Interviewer: The target is ribosome maturation factor RimM, from a Dehalococcoidia bacterium.

Target sequence: MTASAAPPPPSHPGGPTEPREGFVAVGRVLRPHGNTGELRVAPFNPDLPNLQLDGEVYLQGERRRIERVRWDKGRVLLKLEGLERRGQVEDTRGELLEVAEDELLLQADAYLVSDIVGLEVVREDGRSLGRVSEVLHTGANDVYVVQGPSGETLIPAIAPVVEAVDVANGVLRITNELGLGDESS

Starting minibinder: SLNVQFNVDPDDVKKSESKDGKRLIFEFEQDGKTVILDISKDYIRSKGFNPDKLTPKQPFFLGPLEAILARALKEGSAKIEEKDGVITYTISPN

Folding the sequences together gives this model.
């Protein structure tokens, strides 16, 4: 039954549990950061261009461009256009960052599932982990299920992990840094 | 689609091991509830992860953890129990 509905993001006490009709939640504001209007955000899918420099998101119904983005301990610090001081963002705790469904598709570096399934997954060091057999849609980041002679490997489809997708040559390259696939041998 | 996004600061996730050393336990607060992920190390290895590197101190720690839960839910390897404000996912090889 979970395949038929857009899953809600995990809720935060005191904040919305569902995005607005016609929108997709791409992250949740955890708290203001610093005094210059930055927000600490829990991203739902950090690979979407919406949480990148010049991406556009809605916060409290207002459309705003991302002027700065940086990582801090597995979270994203965002500076949004027009929000310049901490006082302007004090009431955003628990709020969803949203993108219109049409804009999400236009802003994504979208690979069709059919383009991804079957690609050979190769680490930076040249080791093949096998081929993508399935893509799991989690409501946040996608997960590539890779089947190889040594077993299954799960690859979070996030930018620090996936280095290149080369559909023309049938290859998906991933980082060594996280040791993905080391235990499959 | 499954929704397994963890809306939590990684620094607030507690990691521990079972007494026999065969399982990892992750505990955090989300949505007014305590979430417990109780995961066999064998299961973690079977999905291509190193249990020793699955720690809140690693960059992007939540991605692999979310991937493990999503896969376990889809393939039926997770038992779910919720009571008294605690949700426990117990994940083992089938």
């Amino acid at each position: 039954m979970t395949a038929s509905a857009a899953p809600p993001p995990p809720s935060h006490p005191g904040g919305p549990t569902e995005p607005r009709e016609g929108f997709v939640a791409v992250g949740r504001v955890l708290r203001p950061h610093g005094n210059t209007g930055e927000l600490r955000v829990a991203p739902f899918n950090p690979d979407l261009p919406n949480l990148q420099l010049d991406g556009e998101v809605y916060l409290q119904g207002e459309r705003r461009r991302i002027e700065r983005v940086r990582w801090d301990k597995g979270r994203v610090l965002l500076k949004l256009e027009g929000l310049e001081r901490r006082g302007q963002v004090e009431d955003t705790r628990g709020e969803l960052l949203e993108v219109a469904e049409d804009e999400l598709l236009l802003q994504a570096d979208a690979y069709l599932v059919s383009d991804i399934v079957g690609l050979e997954v190769v680490r930076e060091d040249g080791r093949s982990l096998g081929r993508v057999s399935e893509v799991l849609h989690t409501g946040a980041n996608d997960v590539y299920v890779v089947q190889g002679p040594s077993g299954e490997t799960l690859i979070p489809a996030i930018a620090p992990v996936v280095e290149a997708v080369d559909v023309a040559n049938g290859v998906l390259r991933i980082t060594n840094e996280l040791g993905l696939g080391d235990e499959s041998s | 689609s499954l929704n397994v996004q963890f809306n939590v600061d990684p620094d607030d996730v507690k990691k521990s091991e079972s007494k026999d050393g065969k399982r990892l336990i992750f505990e955090f607060e989300q949505d007014g509830k305590t979430v417990i992920l109780d995961i066999s190390k064998d299961y973690i290895r079977s999905k291509g992860f190193n249990p020793d590197k699955l720690t809140p101190k690693q960059p992007f720690f939540l991605g692999p953890l979310e991937a493990i839960l999503a896969r376990a839910l889809k393939e039926g390897s997770a038992k779910i129990e919720e009571k008294d404000g605690v949700i426990t996912y117990t994940i083992s090889p089938n």

All structures and binding outcomes here come from computation; none is a measurement.

What does the first trial, Q5→V/Q30→F on the binder, do?

Designer: Predicted affinity is far lower. The binder's loop residue Q5 rests against target F44 and A140, while its strand residue Q30 only grazes target S11. The variant cannot be placed reliably, and neither mutation can be blamed individually.

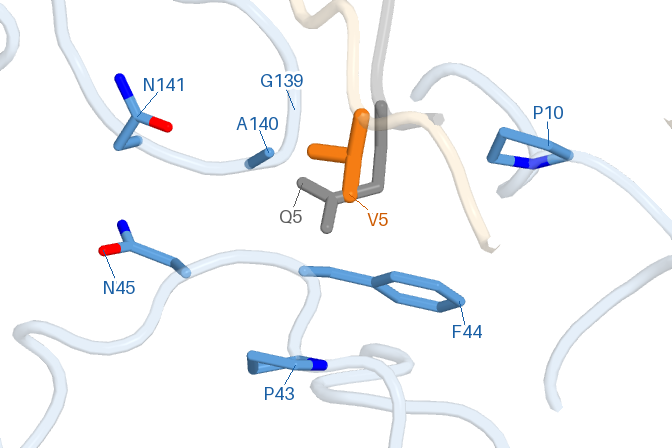
Q5→V overlaid on the earlier pose near target F44 and A140, with the old side chain gray, the new one orange and target residues blue. The close-ups each come from a single predicted structure, whose polar contacts are dashed; the text counts only contacts that most of the models share.

Interviewer: What about R71→M, in the binder's second helix?

Designer: It ranks far worse. The arginine forms salt bridges with target E134 and E152 and lies against target L136, V145 and L154. Methionine is long and greasy but uncharged, and no dependable pose emerges, suggesting that hydrophobic contact alone is insufficient.

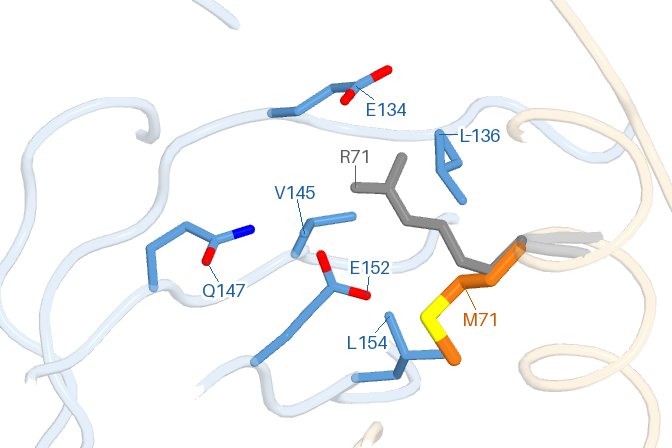
R71→M overlaid on the earlier pose, near target E134, L136 and E152.

Interviewer: And K47→Y, in the first helix?

Designer: The modelled interaction gets much weaker. The lysine pairs with target E152, leans on target L154, and hydrogen-bonds to that leucine backbone to backbone. Tyrosine leaves the pose uncertain, perhaps because of its bulk or the missing charge.

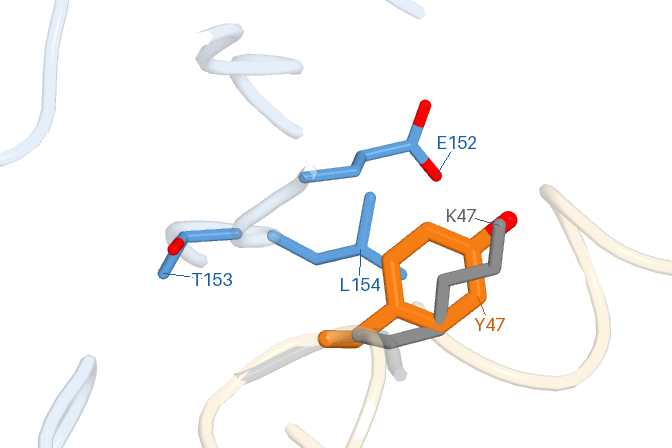
K47→Y overlaid on the earlier pose, beside target E152 and L154.

Interviewer: How does R71→Q fare?

Designer: Far worse in the ranking, with no reliable placement. Glutamine can donate hydrogen bonds, but it is shorter than arginine and neutral, so it cannot reproduce the salt bridges to the target's glutamates.

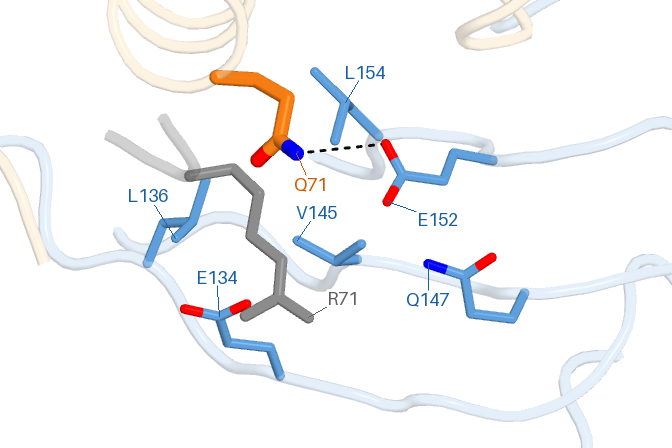
R71→Q with target E134, V145 and E152.

Interviewer: What happens with I68→R/R71→F?

Designer: Predicted affinity is much lower, and the binding geometry is unresolved. Binder I68, also in the second helix, only brushes target L154. An arginine there apparently fails to replace the one removed from 71, though it could also do harm of its own.

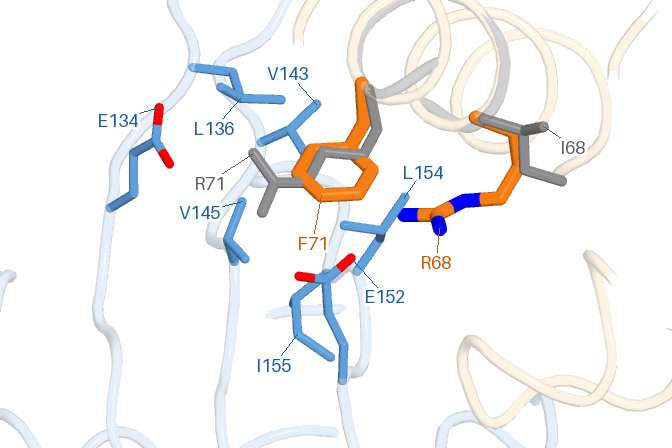
I68→R/R71→F overlaid on the earlier pose, near target E134, E152 and L154.

Interviewer: What does K47→L give?

Designer: A much weaker modelled interaction, again without a trustworthy pose. Leucine could suit target L154 but offers no charge to target E152. Since both leucine and tyrosine lose, the lysine's salt bridge is the likely missing piece.

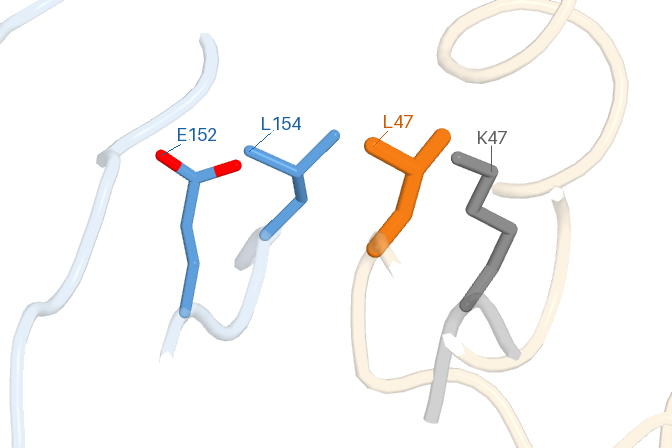
K47→L beside target E152 and L154.

Interviewer: And R71→N?

Designer: That ranks far worse and has no settled pose. Asparagine has neither arginine's reach across the target's hydrophobic patch nor its charge. Lost charge is what it shares with methionine and glutamine, and probably explains all three results.

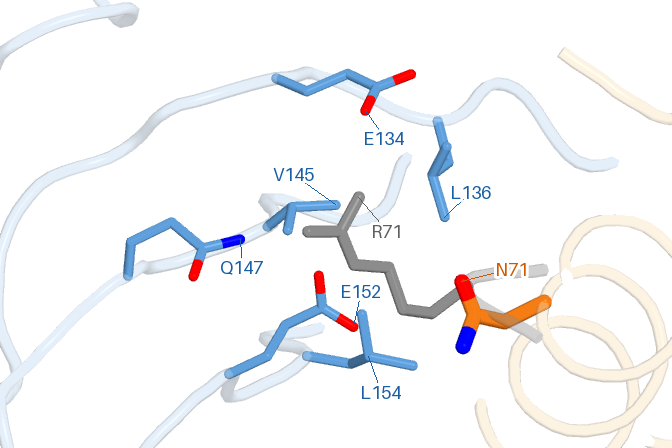
R71→N with target E134, L136 and E152.

Interviewer: What about F6→Q, in the binder's N-terminal loop?

Designer: Predicted affinity is higher. The phenylalanine has no consistent target contact, whereas glutamine settles against target A140. The pose shifts: binder Q5 gains a hydrogen bond to target N141, and binder V4 loses its backbone bond to target T138. A flexible polar residue may fit this target loop more easily. F6→Q enters the working design.

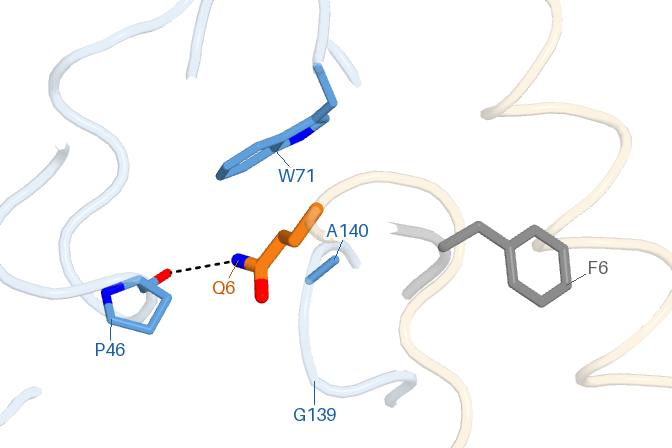
F6→Q near target G139 and A140, with the old binder overlaid on the new pose.

Interviewer: How does K53→F/K74→R compare with that?

Designer: It ranks worse. The binder's loop residue K53 lightly touches target L178 and G179, while K74, in its second helix, forms a salt bridge with target E134 and contacts target L136. Arginine keeps the charge, yet the pose becomes uncertain, and either mutation could be responsible.

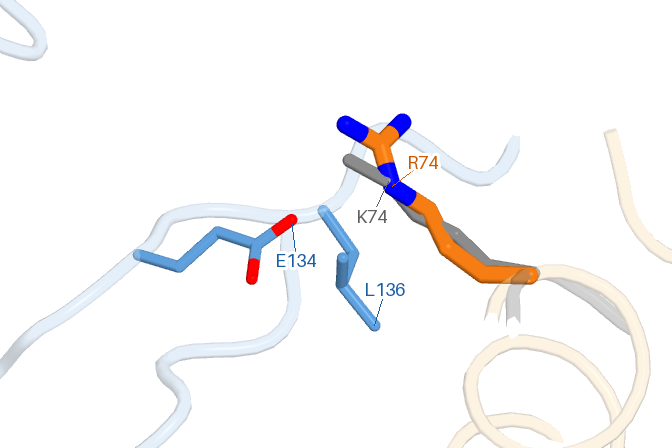
K74→R overlaid on the earlier pose, near target E134 and L136.

Interviewer: And G48→Y/R71→H?

Designer: The modelled interaction is far weaker, with no credible pose. The binder's loop residue G48 makes backbone hydrogen bonds with target E152 and G181, a close approach that tyrosine might obstruct. But histidine is mostly neutral, and losing R71 is already costly alone, so the tyrosine's effect is unknown.

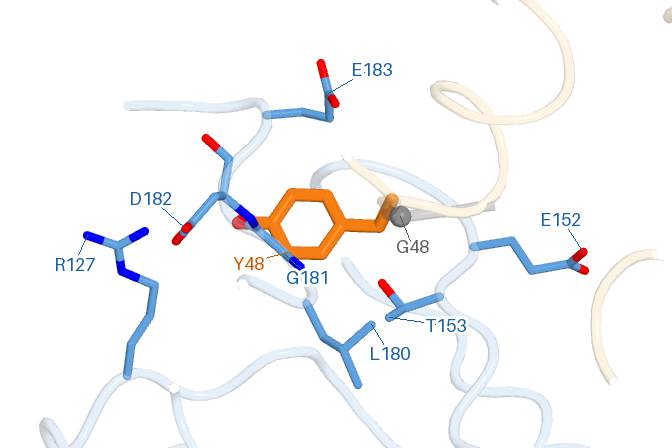
G48→Y overlaid on the earlier pose, near target E152 and G181.

Interviewer: What comes of F60→Y/G63→Y?

Designer: Predicted affinity is far higher, and the pose shifts. In a binder loop, F60 contacts target P160; tyrosine keeps that and adds target G74 and E177. In the second helix, G63 scarcely reaches target P156, while tyrosine lies against target P46, N141, P156 and I158. Aromatic rings suit proline-rich surfaces, so fuller coverage plausibly explains the gain, though the credit cannot be divided. Both mutations join the working design.

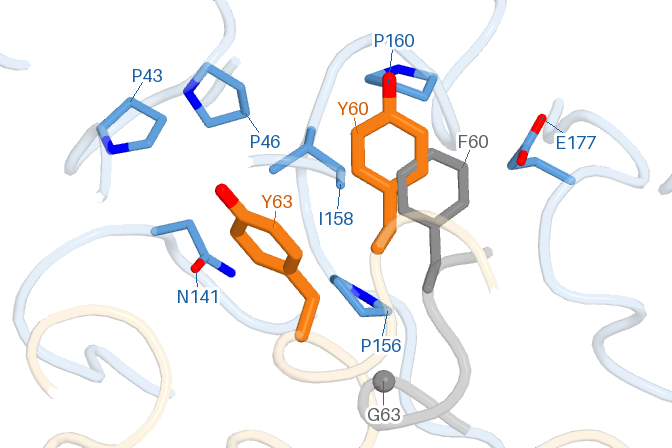
F60→Y/G63→Y among target P46, P156, I158 and P160.

Interviewer: What about D9→Q/E75→L?

Designer: The ranking is about the same. The binder's loop residue D9 touches target L30 and forms salt bridges with target R31 and R40, while helical E75 sits near the like-charged target E152. Neither replacement makes lasting contact. Lost attraction and relieved repulsion may cancel, or both may matter little. Neither mutation is kept.

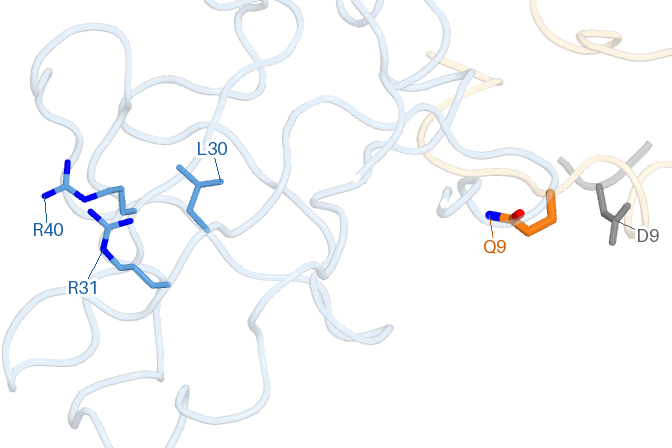
D9→Q near target L30, R31 and R40.

Interviewer: And N3→D, near the binder's N-terminus?

Designer: Predicted affinity is essentially unchanged. Asparagine rests on target P10, whereas aspartate just skims target G139. Elsewhere, binder K53 gains a salt bridge to target D182, without net benefit. The working design retains N3.

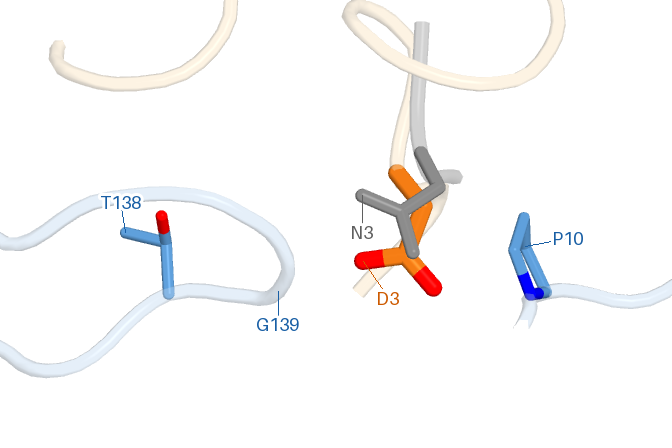
N3→D near target P10 and G139.

Interviewer: What does Q6→E do?

Designer: The modelled interaction holds about level. Glutamine here contacts target F44 and A140; glutamate keeps F44, and binder Q5 picks up A140. The similar shape seems to serve with or without charge. Q6 stays.

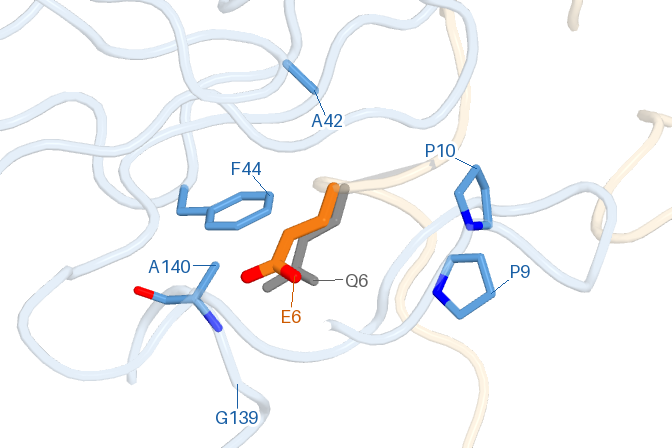
Q6→E beside target F44 and A140.

Interviewer: And P64→I, in the second helix?

Designer: It ranks better and joins the working design. Both side chains contact target L178. Binder G48 and N50 gain backbone hydrogen bonds to target E152 and G179 respectively, and binder N7 meets target P10. Meanwhile, binder D9 loses touch with target L30, and binder Y60 with target E177. Replacing the rigid proline may let the binder settle differently, but the local contact alone does not explain the gain.

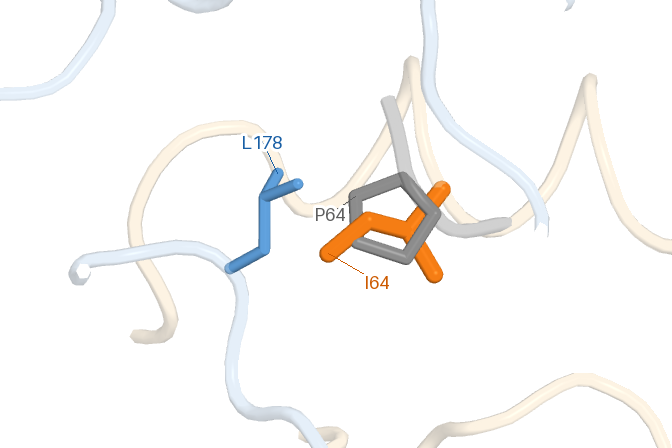
P64→I beside target L178, with the old binder overlaid on the new pose.

Interviewer: Which design is best overall?

Designer: The one carrying F6→Q/F60→Y/G63→Y/P64→I. It ranks far better than the start, and its interface is predicted with confidence.

Final sequence: SLNVQQNVDPDDVKKSESKDGKRLIFEFEQDGKTVILDISKDYIRSKGFNPDKLTPKQPYFLYILEAILARALKEGSAKIEEKDGVITYTISPN

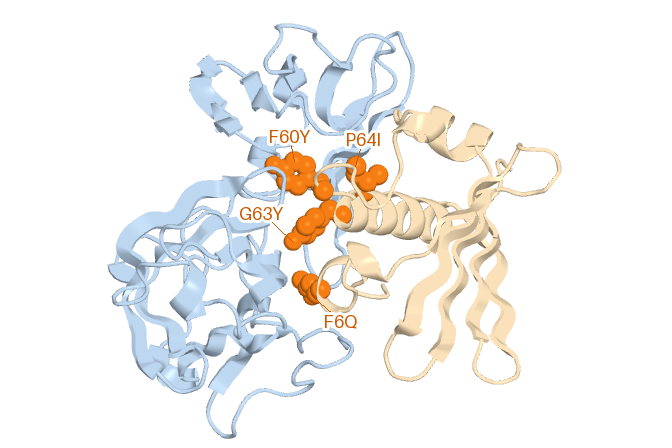
The final complex, with the target pale blue, the binder pale orange and side chains that differ from the start as orange spheres.

Interviewer: What does this target want from a binder?

Designer: The predictions favor long, positively charged side chains where the target's E134 and E152 border its hydrophobic L136, V145 and L154. Binder R71 and K47 supply both charge and nonpolar contact, and binder K74 also pairs with target E134. Avoid neutral replacements at 47 and 71, polar or hydrophobic, since every one tried ranks far worse.

They also favor tyrosines together at binder positions 60 and 63, covering the target's P156, I158 and P160, and isoleucine over proline at 64, against target L178. At binder position 6, by target F44 and A140, glutamine is preferred to phenylalanine, and glutamate does about as well.

Binder K47, G48 and N50 make backbone hydrogen bonds to the target, while binder F49 and A67 contact target L154, so bulky changes around them deserve caution, though that is mostly an inference from the modelled structure. An extra salt bridge at the periphery does not necessarily raise predicted affinity.